# Mutations in a minibinder against a DUF3102 domain-containing protein

The target is a DUF3102 domain-containing protein from an unclassified Mesorhizobium.

Target sequence: MSDPLATLLSDLESARARKPSDDIENLPRAVVLEAVDAVHRYLLNIGVEDRLRAPLLHLIGAMQDLEQGRKNPMLAPGPYTETGQVSRQLDVAEYAMAAAAVTIMAQQPGVSTEKALSDIARAIGTETKVLREFRKNIGKGRANKDAIREYDEWRTIRRRYKEIPASDFVDIMMDKAKRLQLQKG

Starting binder sequence: MTERERRFAEAFNAAVERRFAEAGDPSEGERARIIRDVRDRVEIAVSIMEFADALANGETPERR

The two are predicted to dock like this:
């Protein structure tokens, strides 16, 4: 039986079977993610183009981040804006600090921008390409104003404390930001 | 009050006032979020200042 609708209904039933509760308002996030994924697969199977499915893929990715204990701006609490930047504002200071750290390290002799990107992205637990794009958008003025301000302020602080070796300065930024998340309790 | 506490209070109050002015009339939830964000940033800045002080005094700085 290759009926796409029948396949969808079967997949939705399987997702609900993971929690045999009738409490529809308190379903586990994993059940919801499996159901949304099933809907996305259905749309793919009936030929809906990538452009129209992309918002669902973005949602699926955001929910997977939450399942892994990672923040995602799309699903963070906050006031909505037409640009959809509210959720990203909750993570903006960390990314702006990381982007500033990349610039501080890249200005050192013998340190390539790609090396700095790789090292800093690893330190904050993100992908190098994500950090690269975020930093590029700051340089183009396409970032949230709070991100640009944070980025510029850290570079101003760096210039005031040039006696601190760049690697030590960056380590303080990244280590303290990590500790302030209280992940070690 | 210690010097660290004084530096923190001055930087914190100045940054919070600036952020509140930029936000206009922020809600109570927005104010709480601004306060937390500023606190986190100022903690890092004070740690940098203390590192610089240790270098100036010829000490081996520790990351805190």
């Amino acid at each position: 039986m290759s009926d796409p609708l029948a396949t969808l209904l079967s997949d939705l039933e399987s997702a609900r079977a993971r929690k045999p509760s009738d409490d529809i308002e308190n379903l586990p996030r994993a059940v919801v993610l499996e159901a949304v994924d099933a809907v996305h697969r259905y749309l793919l199977n009936i030929g809906v183009e990538d452009r129209l499915r992309a918002p669902l893929l973005h949602l699926i990715g955001a929910m997977q981040d939450l399942e892994q204990g990672r923040k995602n701006p799309m699903l963070a609490p906050g006031p909505y804006t037409e640009t959809g930047q509210v959720s990203r504002q909750l993570d903006v200071a960390e990314y702006a600090m990381a982007a500033a750290a990349v610039t501080i390290m890249a200005q050192q002799p013998g340190v390539s921008t790609e090396k700095a990107l790789s090292d800093i992205a690893r330190a904050i637990g993100t992908e190098t390409k994500v950090l690269r794009e975020f930093r590029k958008n700051i340089g183009k003025g396409r970032a949230n104003k709070d991100a640009i301000r944070e980025y510029d302020e850290w570079r101003t602080i760096r210039r005031r404390y040039k006696e601190i070796p760049a690697s030590d300065f960056v380590d303080i930024m990244m280590d303290k930001a990590k500790r302030l998340q209280l992940q070690k309790g | 009050m210690t010097e660290r506490e004084r530096r923190f209070a001055e930087a914190f109050n100045a940054a919070v006032e600036r952020r509140f002015a930029e936000a206009g009339d922020p809600s109570e939830g927005e104010r709480a979020r601004i306060i937390r964000d500023v606190r986190d940033r100022v903690e890092i800045a004070v740690s940098i200042m203390e590192f610089a002080d240790a270098l100036a005094n010829g000490e081996t700085p520790e990351r805190r």

All structures and binding outcomes here are computed predictions, not experimental measurements.

## Design 1: Arg19Trp and Glu43Val

Q: Suppose the starting binder, our first parent, carries Arg19Trp and Glu43Val. Does it become a poorer binder?

A: Yes, it is predicted to be poorer. In the parent, Arg19 lies against target Arg149 despite their like charges, and Glu43 touches target Leu180. The variant cannot be placed reliably on the target, so its contacts are unknown. The parent stays.

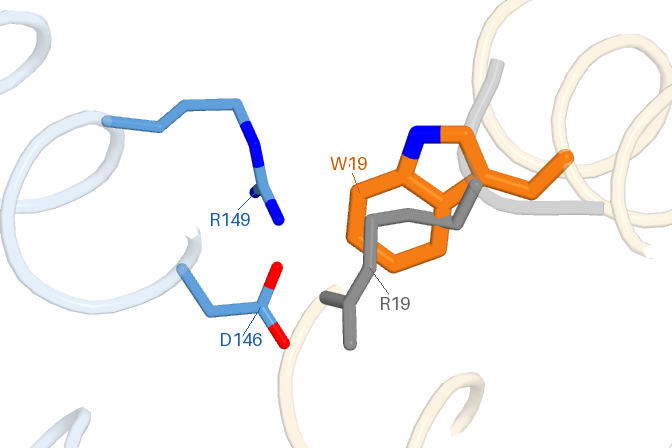
Arg19Trp overlaid on the parent's pose, with the old side chain gray, the new one orange, and target Asp146 and Arg149 blue. The close-ups each come from a single predicted structure, whose polar contacts are dashed; some don't hold up in repeat predictions, and the text doesn't count them.

## Design 2: Ala9Arg, Glu28Gly and Met49Glu

Q: Briefly, what is the expected effect of Ala9Arg, Glu28Gly and Met49Glu?

A: They are expected to enhance binding. Binder positions 9 and 28 make no lasting contact before or after, and residue 49 still rests on target Tyr161, so local contacts do not explain the gain. The binder does shift: its Arg19 gains salt bridges to target Asp146 and Glu150, while its Arg41 loses the bridge to target Glu153. This design becomes the parent.

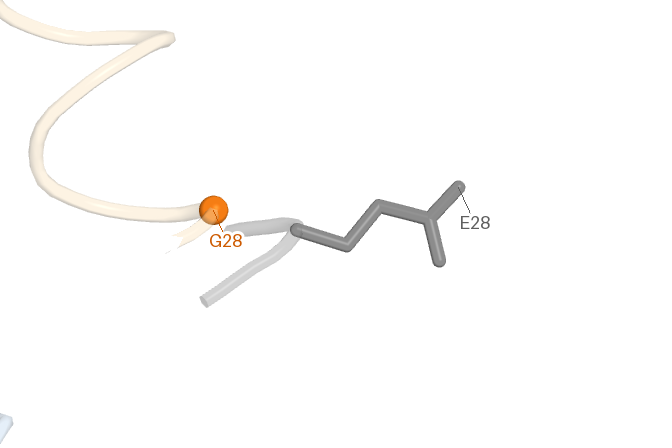
Glu28Gly, with no target residue near enough to draw.

## Design 3: Arg19Val, Ala52Ile and Leu55Val

Q: Is the Arg19Val, Ala52Ile and Leu55Val variant a weaker or stronger partner?

A: Far weaker, the prediction suggests. Valine cannot keep Arg19's salt bridges. In the parent's second helix, Ala52 sits against target Tyr161 and Ile164, and Leu55 against that same isoleucine. Side chains that branch near the backbone may fit poorly there, but no dependable pose is available to check. The parent stays.

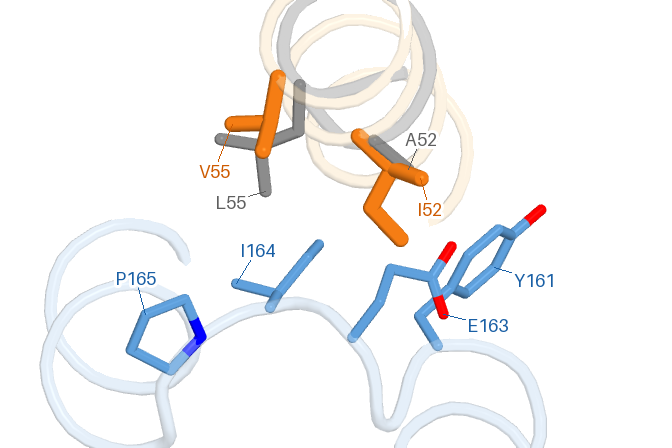
Ala52Ile and Leu55Val overlaid on the parent's pose, near target Tyr161, Glu163 and Ile164.

## Design 4: Gly29Thr and Ile44Trp

Q: Would Gly29Thr and Ile44Trp make this a poorer binder?

A: Yes, a much poorer one by prediction, with no settled pose. Binder Gly29 has no regular partner, but Ile44 nestles among target Trp154, Met173 and Lys176. Tryptophan is probably too bulky for that space. Neither mutation is kept.

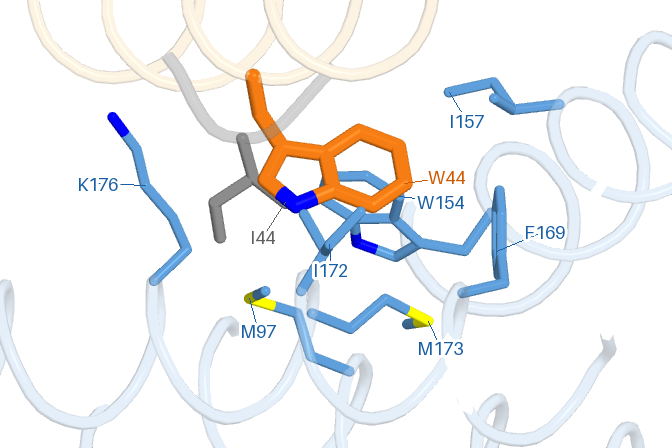
Ile44Trp among target Met97, Trp154, Met173 and Lys176.

## Design 5: Arg36Lys and Arg41Glu

Q: What should Arg36Lys and Arg41Glu do to binding?

A: They are expected to diminish it sharply. Binder Arg41 forms a salt bridge with target Glu150 and lies along Glu153, Trp154 and Ile157. Glutamate would likely be repelled by this acidic patch, whereas Arg36Lys, beside target Lys184, preserves charge. The variant's placement is uncertain, and the parent stays.

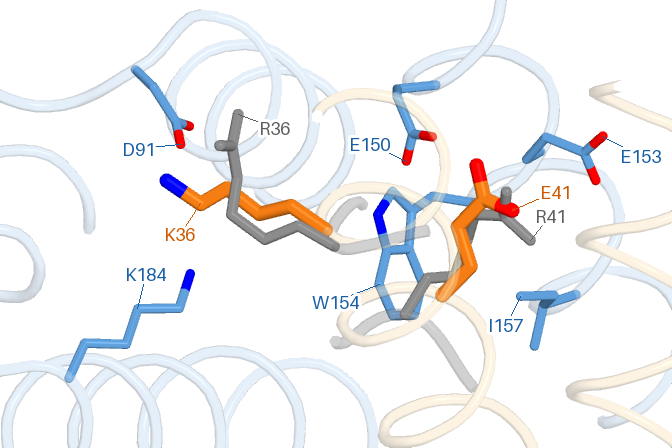
Arg41Glu and Arg36Lys overlaid on the parent's pose, near target Glu150, Glu153, Trp154 and Lys184.

## Design 6: Asp25Gly, Asp40Phe and Arg41Met

Q: Do Asp25Gly, Asp40Phe and Arg41Met give a weaker or stronger partner?

A: A far weaker one, as computed, with no clear pose. The parent's Asp25 is a loop residue without lasting contact, and its Asp40 touches target Leu180. Methionine keeps much of Arg41's length but cannot pair with the charge of target Glu150, a plausible cause of the loss. The parent stays.

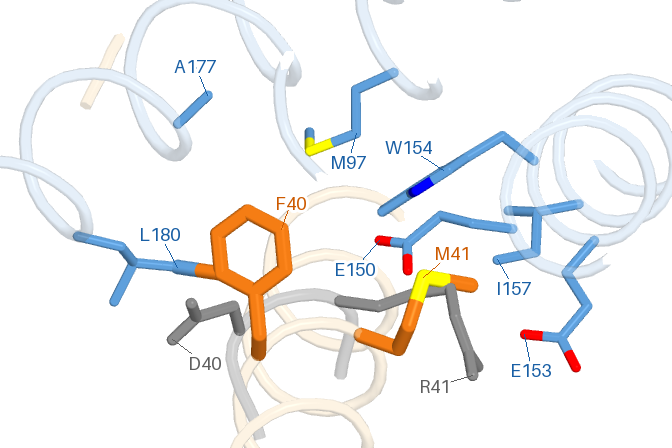
Arg41Met and Asp40Phe with target Met97, Glu150, Trp154 and Leu180.

## Design 7: Arg18Glu and Arg33Glu

Q: Suppose Arg18Glu and Arg33Glu are present. Is the binder poorer?

A: Yes, it is modelled as poorer. Binder Arg18 loses its salt bridge to target Glu153, and binder Arg33 its bridge to target Asp146. In the shifted pose, the new Glu18 finds no regular partner and Glu33 only grazes target Gln68. Fresh contacts with target Leu44 and Asn45 apparently fail to compensate. Both mutations are dropped.

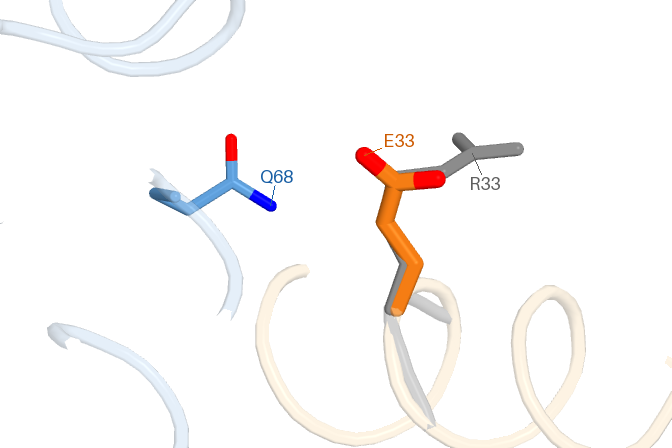
Arg33Glu near target Gln68, with the parent overlaid on the new pose.

## Design 8: Arg19His and Ala52Trp

Q: In short, how should Arg19His and Ala52Trp affect binding?

A: They are expected to diminish it greatly. Histidine, shorter and mostly neutral, is unlikely to preserve Arg19's bridges to target Asp146 and Glu150. Tryptophan may also crowd target Tyr161 and Ile164, where alanine fits. No trustworthy pose separates these explanations, and the parent stays.

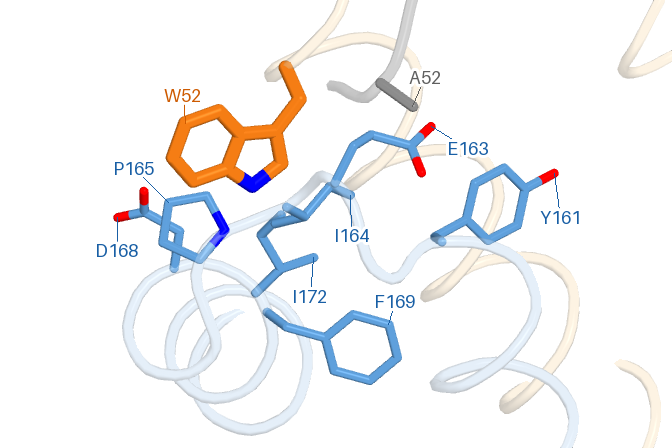
Ala52Trp overlaid on the parent's pose, near target Tyr161, Ile164 and Phe169.

## Design 9: Ser27Lys and Asp37Ile

Q: Is the Ser27Lys and Asp37Ile variant a weaker or stronger partner?

A: Stronger, according to the prediction. Binder Asp37 touches target Ala93 but sits near the like charges of target Asp91 and Glu150. Isoleucine fits against Ala93 and Glu150 with no charge, probably relieving repulsion. Binder Ile44 also regains contact with target Met97, while loop position 27 has no consistent contact either way. Both mutations enter the parent.

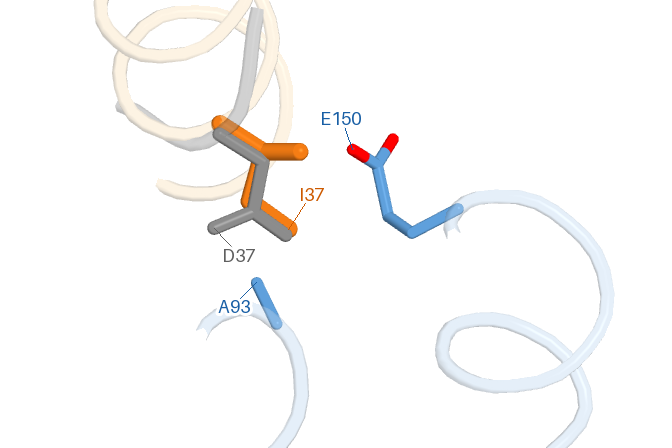
Asp37Ile with target Ala93 and Glu150.

## Design 10: Arg36Tyr and Ile37His

Q: With Arg36Tyr and Ile37His, would the binder be poorer?

A: Yes, far poorer in the prediction, which leaves its pose unresolved. In this parent, Arg36 forms a salt bridge with target Asp91, which tyrosine cannot replace. Histidine's polar ring may also suit target Ala93 and Glu150 less well than isoleucine does. Neither mutation is kept.

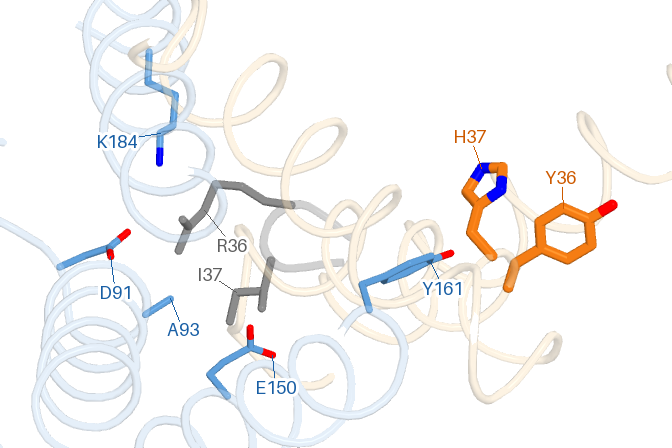
Arg36Tyr and Ile37His overlaid on the parent's pose, near target Asp91, Ala93, Glu150 and Lys184.

## Design 11: Arg19Leu, Ile44Met and Ala52Ile

Q: What effect is expected from Arg19Leu, Ile44Met and Ala52Ile?

A: Binding is expected to fall steeply. Leucine removes the charge that pairs with target Glu150. The other mutations reshape side chains that fit against target Met97, Trp154 and Lys176 (binder Ile44) and target Tyr161 and Ile164 (binder Ala52). The variant has no reliable placement, and any of these changes could be responsible. The parent stays.

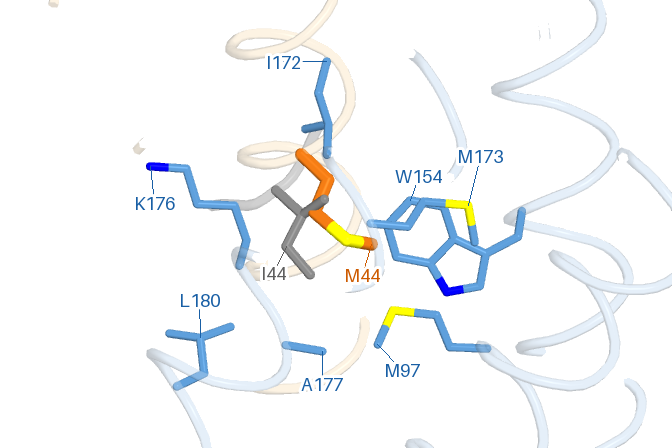
Ile44Met overlaid on the parent's pose, near target Met97, Trp154 and Lys176.

## Design 12: Ala32Tyr, Arg33Tyr and Arg41Asn

Q: Do Ala32Tyr, Arg33Tyr and Arg41Asn make a weaker or stronger partner?

A: A much weaker one is predicted, without a convincing pose. Binder Ala32 has no regular partner, but Arg33 and Arg41 pair with target Asp146 and Glu150, respectively. Removing positive charge opposite this acidic helix probably accounts for the loss. The parent stays.

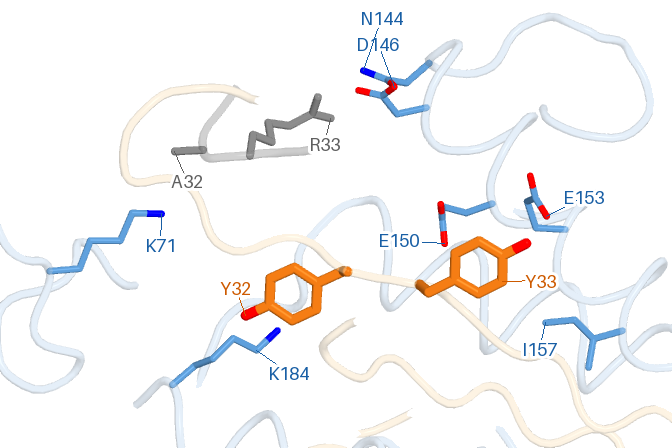
Arg33Tyr and Ala32Tyr overlaid on the parent's pose, with target Asn144, Asp146 and Glu150.

## Design 13: Ala32Glu and Arg41Gln

Q: Suppose the parent carries Ala32Glu and Arg41Gln. Does it bind more poorly?

A: Yes, far more poorly, as modelled. Binder position 32 still makes no lasting contact. Gln41 hydrogen-bonds to target Glu150 and Glu153 and still touches Trp154, but the salt bridge to Glu150 and the contact with Ile157 are gone. Neutral hydrogen bonds seem a poor substitute for arginine's charge and reach. The parent stays.

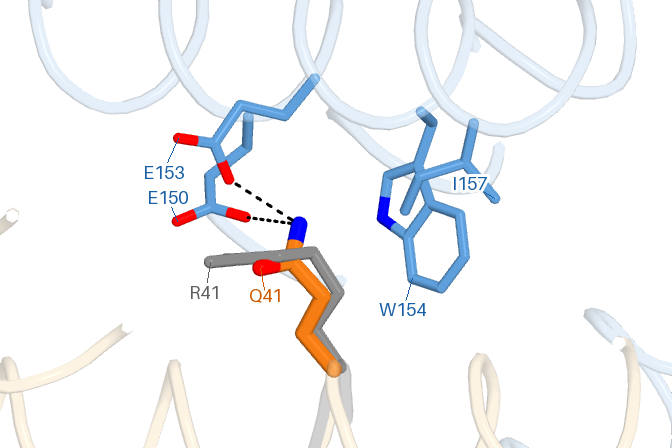
Arg41Gln with target Glu150, Glu153, Trp154 and Ile157.

## Design 14: Ala32Glu, Asp40Phe and Glu49Met

Q: Briefly, what should Ala32Glu, Asp40Phe and Glu49Met do to binding?

A: They are expected to enhance it. Binder Asp40 touches target Leu180 and forms a salt bridge with target Lys184. Phenylalanine gives up that bridge but spreads across target Ala93, Glu94, Met97, Ala177 and Leu180. The binder's restored Met49 only brushes target Tyr161, where Glu49 rests more fully, and position 32 still has no consistent partner.

Covering this largely nonpolar patch is the likeliest benefit, though Asp40Phe is not tested alone. Its presence here suggests that Arg41Met is the problem in design 6, just as Ala32Glu's presence points to Arg41Gln in design 13. This design becomes the parent.

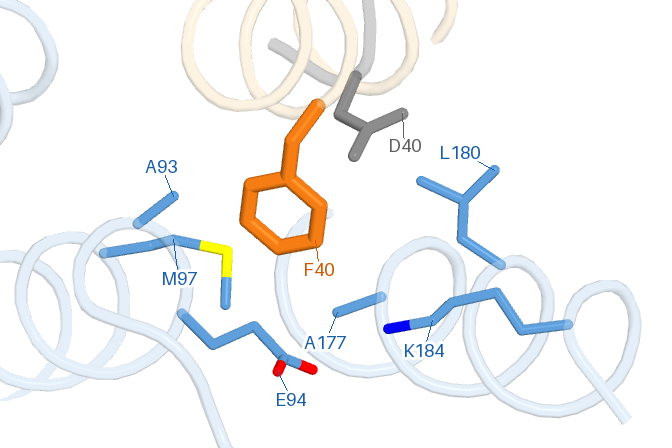
Asp40Phe with target Ala93, Glu94, Met97, Ala177, Leu180 and Lys184.

## Design 15: Glu22Lys, Arg41Met and Ile44Val

Q: Is the Glu22Lys, Arg41Met and Ile44Val variant a weaker or stronger partner?

A: Far weaker by prediction, with its pose in doubt. Binder Glu22 pairs with target Arg149, which would likely repel lysine. Methionine again forfeits the bridge to target Glu150, and valine may underfill Ile44's space among target Trp154, Met173, Lys176, Ala177 and Leu180. The parent stays.

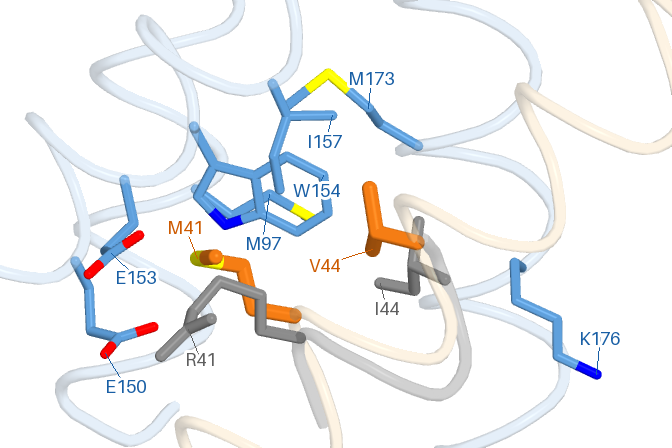
Ile44Val and Arg41Met overlaid on the parent's pose, near target Glu150, Trp154, Met173 and Lys176.

## What the predictions favor

Design 14 is the best overall, with a confidently modelled interface and far better predicted binding than the start. It carries Ala9Arg, Ser27Lys, Glu28Gly, Ala32Glu, Asp37Ile and Asp40Phe, with position 49 back to methionine.

Final binder sequence: MTERERRFREAFNAAVERRFAEAGDPKGGERERIIRIVRFRVEIAVSIMEFADALANGETPERR

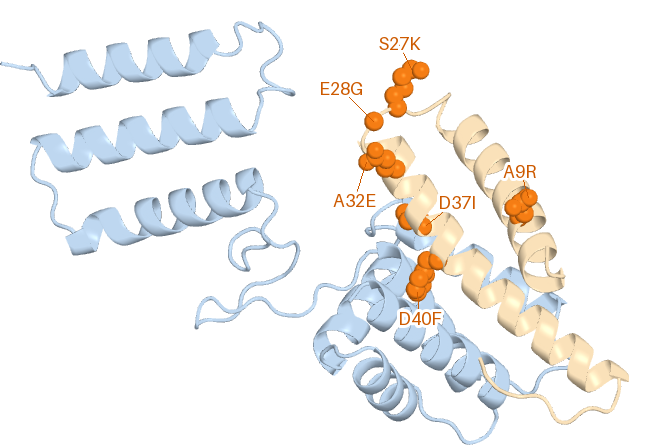
The final complex, with the target pale blue, the binder pale orange, and side chains that differ from the start as orange spheres.

The predictions favor positive charge facing target Asp146, Glu150 and Glu153, supplied by binder arginines 18, 19, 33 and 41. The case is strongest for Arg41, since every design replacing it fares far worse, though always alongside other mutations. Binder Glu22 complements target Arg149, and binder Arg63, never varied, pairs with target Asp168 and Asp171.

They also favor a nonpolar face on the binder's second helix: isoleucine at 37 against target Ala93, phenylalanine at 40 over target Met97 and Leu180, isoleucine at 44 beside target Trp154, and a small alanine at 52 with leucine at 55 against target Ile164. Binder Ile48 and Phe51, also never varied, complete this face. On these predictions, it is best to avoid acidic residues opposite the target's acidic patch, neutral replacements for the arginines facing it, and changes of size or shape at binder positions 44 and 52.